# Mutational analysis of a nanobody designed against an NTF2 family protein

The target is a nuclear transport factor 2 (NTF2) family protein from Sphingomonadaceae, or possibly one domain of it.

Target sequence: MTDEQQISRLRDLYAETFDSRDSAAFAQLFADNGELVVPGGKAFAGHEKLARLVASMPENGSRHIPIDVEVVVEGTAARCRGPYRMEIGETVQTGIYDDTFVRTADGWRIARREIIPEG

The binder is a nanobody of 124 residues, numbered sequentially rather than by an antibody scheme.

Starting sequence: QVQLVESGGGSVQAGGSLRLSCAASGSTISTNVMAWFRQAPGKGREGVAVIYANLPGYDAVKGRFTISQDNAKNTLYLQMNSLKPEDTAMYYCAAYASDDDFVMSLSEEEYAYWGQGTQVTVSS

Backbone model:
């Protein structure tokens, strides 16, 4: 798998594990000090907080819709910035993921995802 | 210093719809657990719907109401569809005391900030 393919898979697994509330698998997608910045700007850093965030979200039928984005790889770091789309019942939420990634001994991991909602 | 101001209440016939708004100031609703509560005459206040980080949580009225937020306007909404006479109540917007707690609840004791309420009256 190329670096870009591994990173694309991380993005797909983020959506899958969030939507299924698989909090342990979700957290493992992040680097040890990785962080998720949710709408409104609060940051959740580290595996324990990331797992707790997902575990605390009730099932609301959310479904992330796949959208291809360009990944830029520079050595052991990578970034991408692109749209997201999530359906919750009859409502649709859209915005931008602003992502960075880091290559670890165990492969690529999410270093930071910032969720920038379309208002 | 946190202020919540509801609007959009009124009278409607059964089967109708209303949209409630809650304008917030002194606090950012996008970083806090937010909810709608209601209180009918002579009854206790009950949780209706809860939201955190644009993700709706529990819904006490079985999918007839939809909670949402517009972070740019710092405003919480409740879309109320298929209204019934038993939905007649004073509706309140509420917020948790601290943005450190993100575990959603419909227990009123978790909420420190409350609006004055907006009346919804549904006639048969």

The site spans helices, strands and loops of the target. It combines nonpolar residues, including Phe18, Val38, Phe44, Leu53, Met57 and Pro58, with the basic Lys42, Lys49 and Arg52. The nanobody approaches mainly through its CDR2 and CDR3 loops. All structures and outcomes described here are computed, and none is measured. Each trial mutates the best design so far, termed the parent sequence.

## Ala53→Val + Gly57→Leu

With Ala53→Val + Gly57→Leu, interaction with the target is predicted to be disfavoured. In the parent's CDR2, Ala53 rests against target Val38, and Gly57 grazes target Pro58. Both mutations add bulk and may crowd the loop, but the variant has no reliable pose to confirm this.

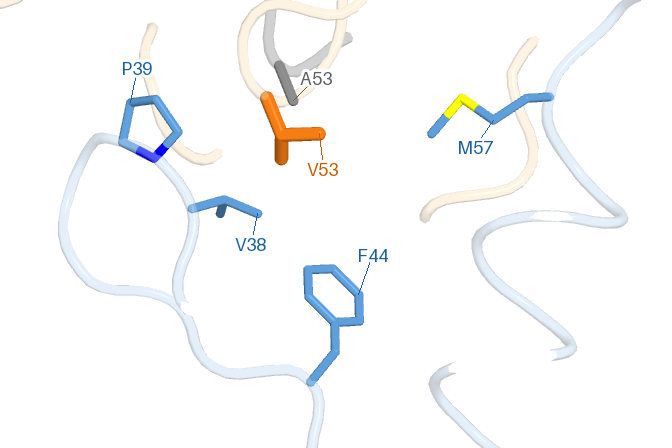
Ala53→Val near target Val38, Pro39, Phe44 and Met57, with the old side chain gray, the new one orange and target residues blue. The close-ups each come from a single predicted structure, whose polar contacts are dashed; the text goes by what most predictions agree on, which may be fewer bonds.

## Ala53→Lys

The Ala53→Lys variant performs far worse than the parent sequence in prediction. A long, charged side chain replaces the methyl group beside target Val38, and the complex cannot be modelled with confidence. Lysine appears hard to accommodate in this version of the loop.

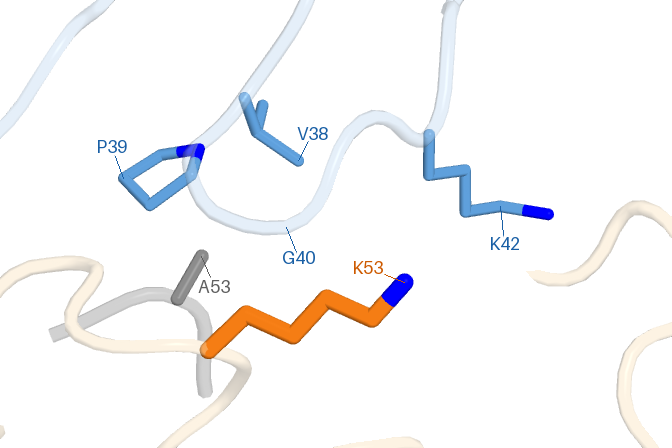
Ala53→Lys beside target Val38, Pro39, Gly40 and Lys42.

## Tyr52→Gly + Gly57→Ile

With Tyr52→Gly + Gly57→Ile introduced, predicted affinity falls. The binder loses the aromatic ring that meets target Phe44 and gains a branched side chain near target Pro58. Either change could explain why no dependable pose emerges.

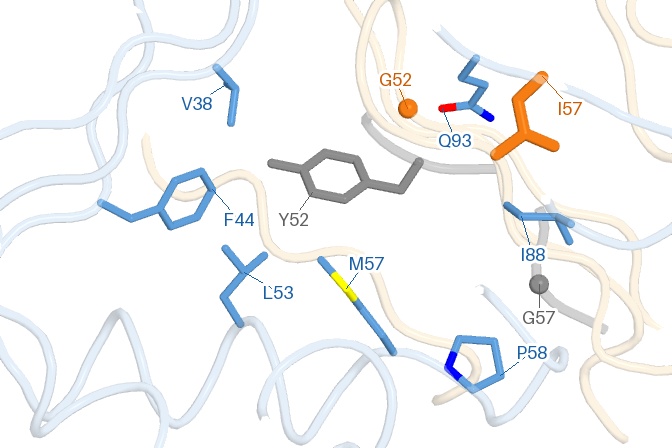
Tyr52→Gly + Gly57→Ile, with target residues including Phe44, Met57 and Pro58.

## Tyr58→Arg + Asp99→Leu

The Tyr58→Arg + Asp99→Leu variant is expected to bind less strongly than the parent. Binder Tyr58 lies against target Pro58, while Asp99 in CDR3 forms a backbone hydrogen bond to target Lys42. The new pose is uncertain, but gaining positive charge and losing negative charge plausibly suits this basic site poorly.

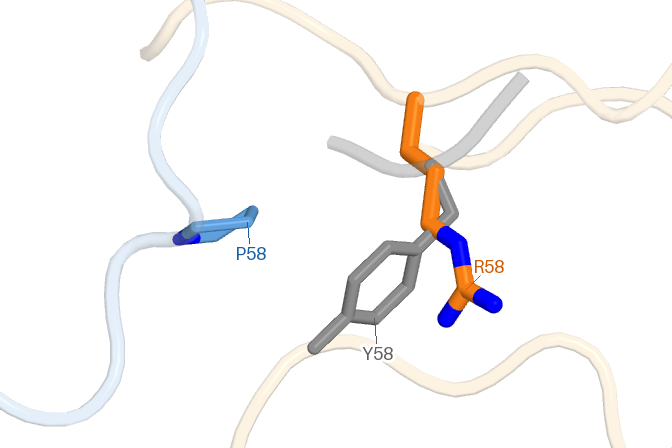
Tyr58→Arg near target Pro58, overlaid on the parent's pose.

## Tyr52→Val + Gly57→Trp

Under Tyr52→Val + Gly57→Trp, the modelled interaction is disfavoured. Valine offers target Phe44 less surface than tyrosine, and tryptophan needs much more room near target Pro58. No trustworthy pose results. Every replacement of binder Gly57 so far has fared worse, though always alongside another mutation.

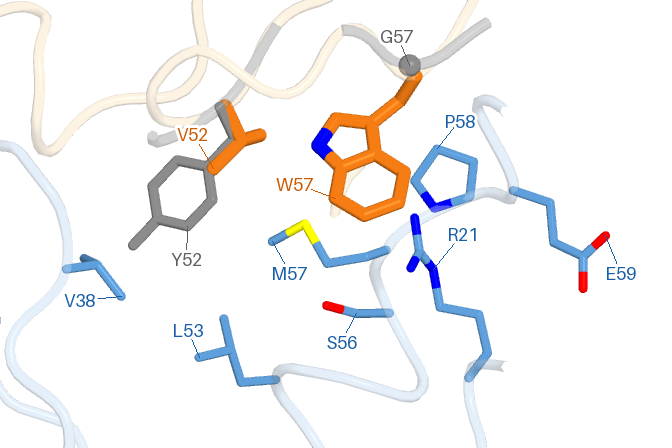
Tyr52→Val + Gly57→Trp on the parent's pose, with target residues including Val38, Met57 and Pro58.

## Met104→Val

The Met104→Val variant is predicted to outperform the parent and becomes the new parent sequence. This CDR3 position retains target Met57 and Pro58, and now also meets target Ser56, forming a backbone hydrogen bond to it. The shorter side chain probably lets the main chain approach more closely.

Binder Val50 also reaches target Pro58. Binder Phe102 exchanges target Arg52 and Leu53 for Lys42, to which Asp99 loses its hydrogen bond.

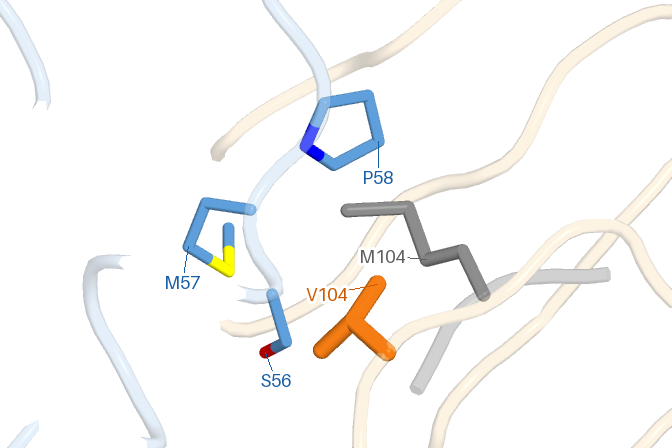
Met104→Val against target Ser56, Met57 and Pro58.

## Asp100→Ser + Asp101→Ser

With Asp100→Ser + Asp101→Ser, computed affinity falls sharply, and the binder cannot be placed reliably. These aspartates form salt bridges to target Lys42 and Arg52, respectively. Neutral serine cannot do so, which suggests that acidity in this part of CDR3 matters.

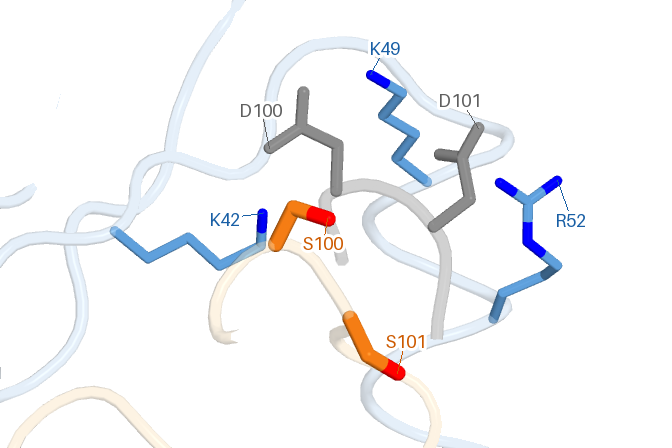
Asp100→Ser + Asp101→Ser on the parent's pose, near target Lys42, Lys49 and Arg52.

## Ala53→Lys + Ser98→Asp + Ser107→Lys

The Ala53→Lys + Ser98→Asp + Ser107→Lys variant is predicted to bind far less strongly, with no credible pose. Binder Ala53 now touches target Val38 and Pro39, whereas neither CDR3 serine has a persistent contact. The result resembles that of Ala53→Lys alone.

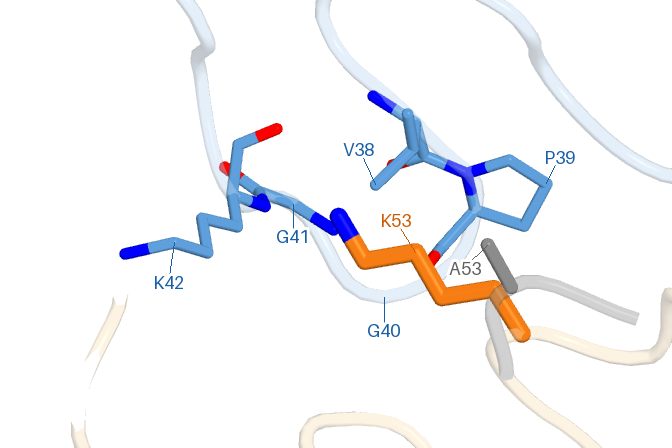
Ala53→Lys on the parent's pose, beside target Val38, Pro39, Gly40, Gly41 and Lys42.

## Ala53→Lys + Pro56→Ile + Ser98→Asp

With Ala53→Lys + Pro56→Ile + Ser98→Asp, the predicted interaction is favoured, and these mutations are carried forward. Binder Lys53 lies along target Val38 and Pro39 and hydrogen-bonds to the latter's backbone. Binder Ile56 preserves the proline's contact with target Ile88 and backbone hydrogen bond to target Asn60. Asp98 has no lasting contact.

The pose shifts, bringing binder Tyr52, Asn54 and Leu55 against target Lys42, Ile115 and Val38, respectively. Leu55 leaves target Phe18 and Met86, and binder Thr31 leaves target Gly40. Removing the rigid proline may let CDR2 accommodate lysine, although no trial tests that mutation alone.

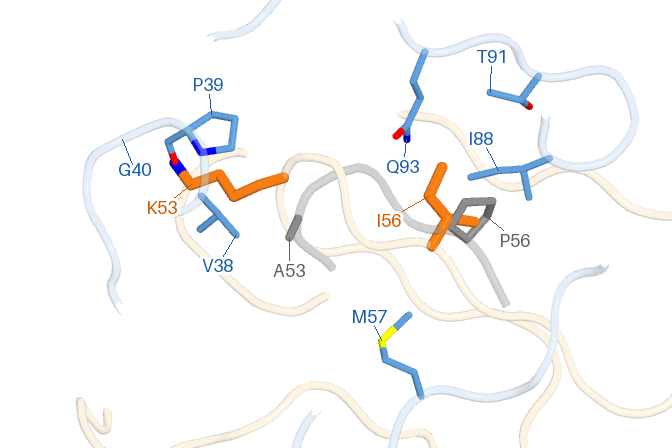
Ala53→Lys + Pro56→Ile, with target residues including Val38, Pro39 and Ile88.

## Thr31→Asn + Ser107→Lys

The Thr31→Asn + Ser107→Lys variant performs better in prediction and becomes the parent sequence. Neither position, in CDR1 and CDR3 respectively, contacts the target consistently before or after, and binder Lys53 loses its hydrogen bond to target Pro39. The contacts do not explain the gain.

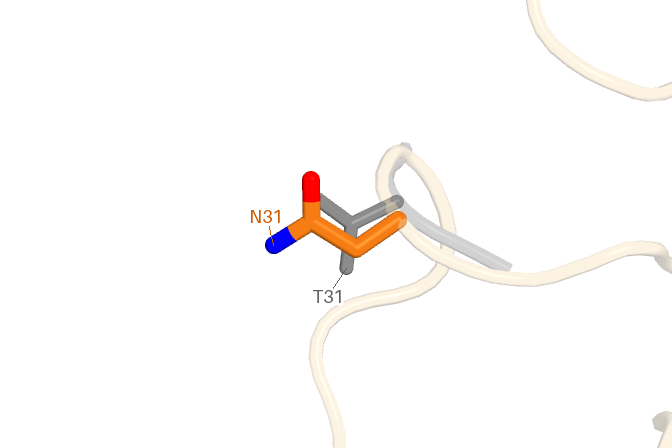
Thr31→Asn, with no target residue close enough to be drawn.

## Asp100→Thr

With Asp100→Thr introduced, predicted affinity falls. In this parent, the position forms a backbone hydrogen bond to target Lys42, which threonine retains. The loss may therefore reflect the removal of negative charge near the target's basic residues.

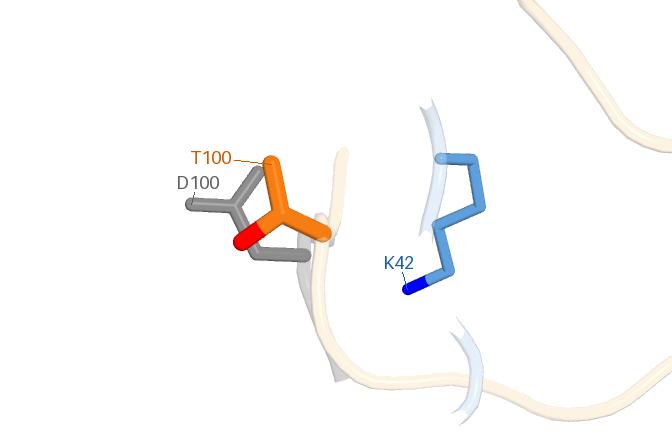
Asp100→Thr beside target Lys42.

## Asn54→Ser + Ser105→Ile

The Asn54→Ser + Ser105→Ile variant is expected to bind far less strongly, and its pose is unresolved. Binder Asn54 contacts target Pro39 and Ile115, with a backbone hydrogen bond to target Gln93, while binder Ser105 adjoins target Ser56. Shrinking the former or enlarging the latter could spoil the fit.

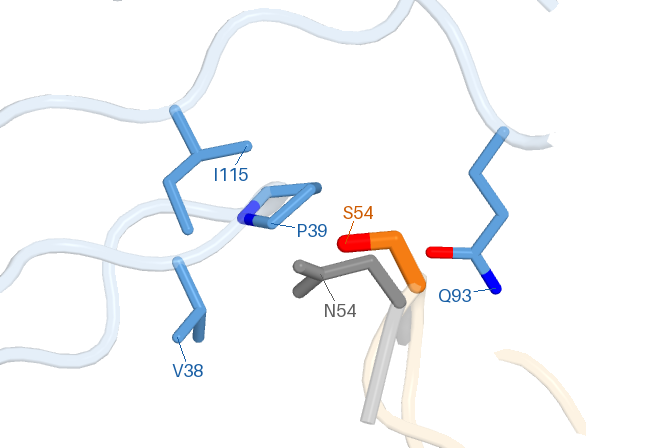
Asn54→Ser near target Val38, Pro39, Gln93 and Ile115.

## Phe102→Ile + Val103→Leu

Under Phe102→Ile + Val103→Leu, the modelled interaction is favoured, and both mutations enter the parent sequence. Binder position 102 moves from target Lys42 to Phe44, a natural partner for isoleucine. Binder Leu103 keeps the valine's contacts with target Arg52 and Ser56 but gives up Lys49 and Leu53.

Nearby, Asp99 regains its backbone hydrogen bond to target Lys42, and Asp100 transfers its own to target Lys49, with which Asp101 loses a salt bridge. Binder Leu55 returns to target Phe18. The benefit probably comes from this broader rearrangement and cannot be assigned to either mutation.

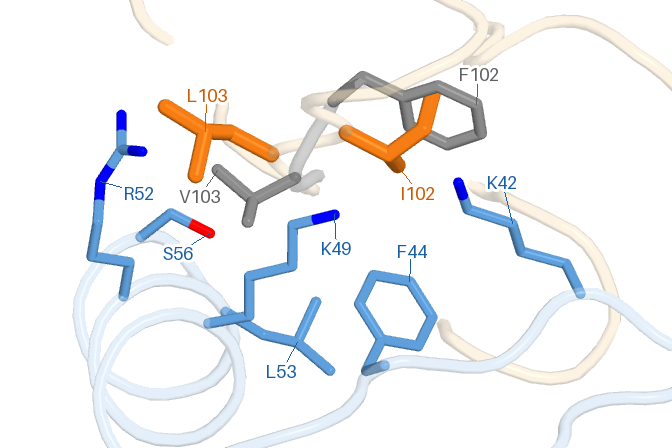
Phe102→Ile + Val103→Leu, with target residues including Lys42, Phe44, Arg52 and Ser56.

## Leu55→Asn + Ile56→Thr + Tyr58→Phe

The Leu55→Asn + Ile56→Thr + Tyr58→Phe variant performs far worse in prediction and has no reliable pose. Binder Leu55 sits among target Phe18, Val38, Leu53 and Met57, a nonpolar cluster that would suit asparagine poorly. Binder Ile56 makes only glancing contacts, and Tyr58 leans on target Ile88. The leucine is the likeliest cause, but it is not isolated.

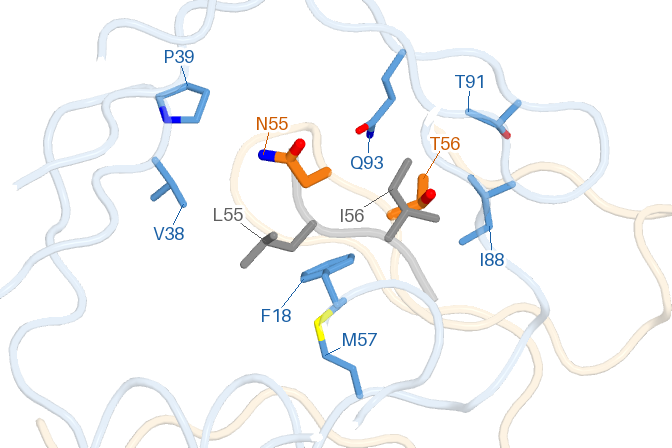
Leu55→Asn + Ile56→Thr on the parent's pose, with target residues including Phe18, Val38, Met57 and Ile88.

## Asp99→Phe + Ser105→Gly

With Asp99→Phe + Ser105→Gly, computed affinity falls. Binder Phe99 merely brushes target Lys42, without the earlier hydrogen bond, and Gly105 keeps only slight contact with target Ser56 and Pro58. Binder Tyr52 also loses target Lys42, and Asp100 its bond to target Lys49, suggesting a looser interface.

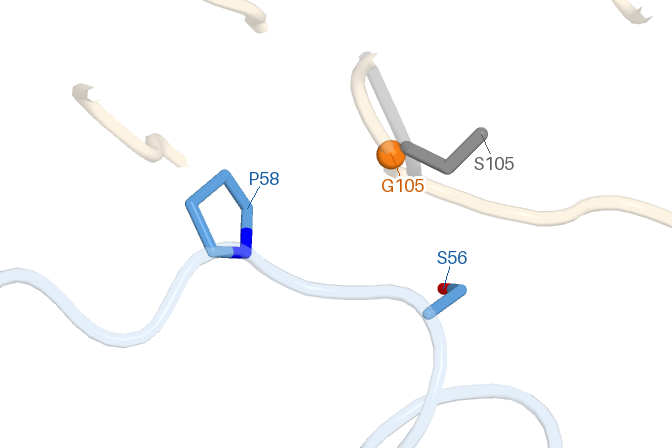
Ser105→Gly near target Ser56 and Pro58.

## Asp101→Pro + Val104→Pro + Leu106→Trp

The Asp101→Pro + Val104→Pro + Leu106→Trp variant is predicted to bind far less strongly. Losing Asp101 removes the salt bridge to target Arg52. Proline at binder position 104 lacks the amide hydrogen that may support the bond to target Ser56, and tryptophan adds bulk where Leu106 meets target Pro58. Without a dependable pose, these explanations remain tentative.

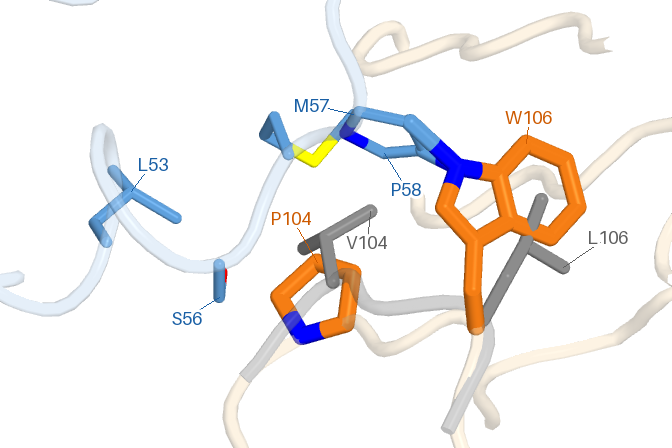
Val104→Pro + Leu106→Trp near target Leu53, Ser56, Met57 and Pro58.

## Ile56→Ser + Leu106→Val

With Ile56→Ser + Leu106→Val, the predicted interaction is strongly disfavoured, and no convincing pose is found. Binder Ile56 skims target residues including Met57 and Ile88, while Leu106 rests on target Pro58. Both replacements are smaller, so lost nonpolar surface is a plausible cause.

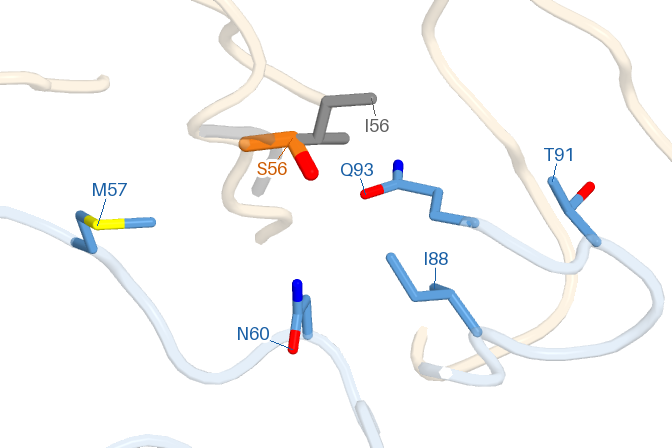
Ile56→Ser near target Met57, Asn60, Ile88, Thr91 and Gln93.

## Ser105→Ile

The Ser105→Ile variant performs far worse than the parent in prediction. Isoleucine still contacts target Ser56, and binder Tyr58 gains target Asn60, so the contacts do not account for the decline. This mutation alone could, however, explain the earlier result for Asn54→Ser + Ser105→Ile.

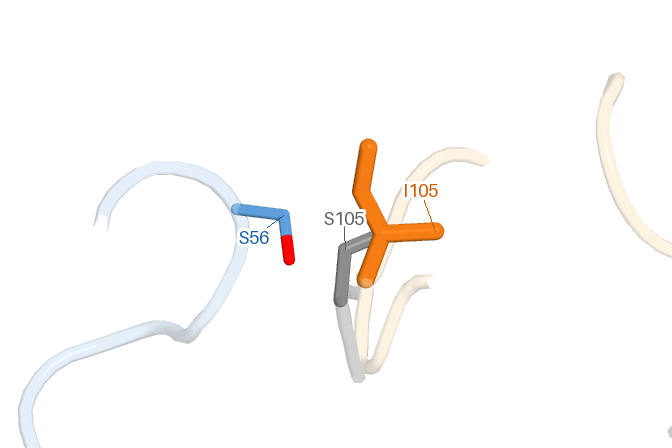
Ser105→Ile beside target Ser56.

## The resulting design

The best design carries Thr31→Asn + Ala53→Lys + Pro56→Ile + Ser98→Asp + Phe102→Ile + Val103→Leu + Met104→Val + Ser107→Lys. It is predicted to bind far better than the starting nanobody, with a confidently modelled interface.

Final sequence: QVQLVESGGGSVQAGGSLRLSCAASGSTISNNVMAWFRQAPGKGREGVAVIYKNLIGYDAVKGRFTISQDNAKNTLYLQMNSLKPEDTAMYYCAAYADDDDILVSLKEEEYAYWGQGTQVTVSS

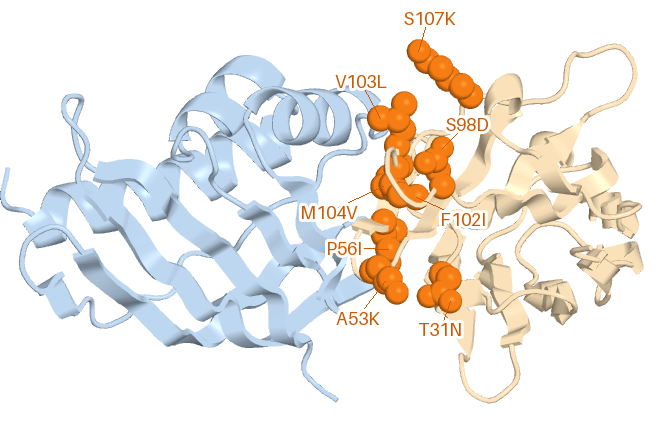
The final complex, with the target pale blue, the binder pale orange and the side chains that differ from the start as orange spheres.

## What the target asks of a binder

In CDR2, the predictions favour a nonpolar Leu55 within the target's Phe18, Val38, Leu53 and Met57 cluster. It is flanked by aromatic Tyr52 against target Phe44, Asn54 near target Gln93 and Tyr58 against target Ile88. Lysine at binder position 53 is favoured only in designs that also carry Ile56.

In CDR3, they favour acidic residues at 99 to 101, facing target Lys42, Lys49 and Arg52. Aliphatic residues at 102 to 104 and 106 cover the target's Phe44 and its stretch from Arg52 to Pro58, with a small polar serine at binder position 105.

Single mutations support valine over methionine at 104, aspartate over threonine at 100 and serine over isoleucine at 105. Less directly, the combined mutations argue against enlarging binder Gly57, shrinking Tyr52, making positions 55 and 56 polar, neutralising the acidic run or introducing prolines into CDR3.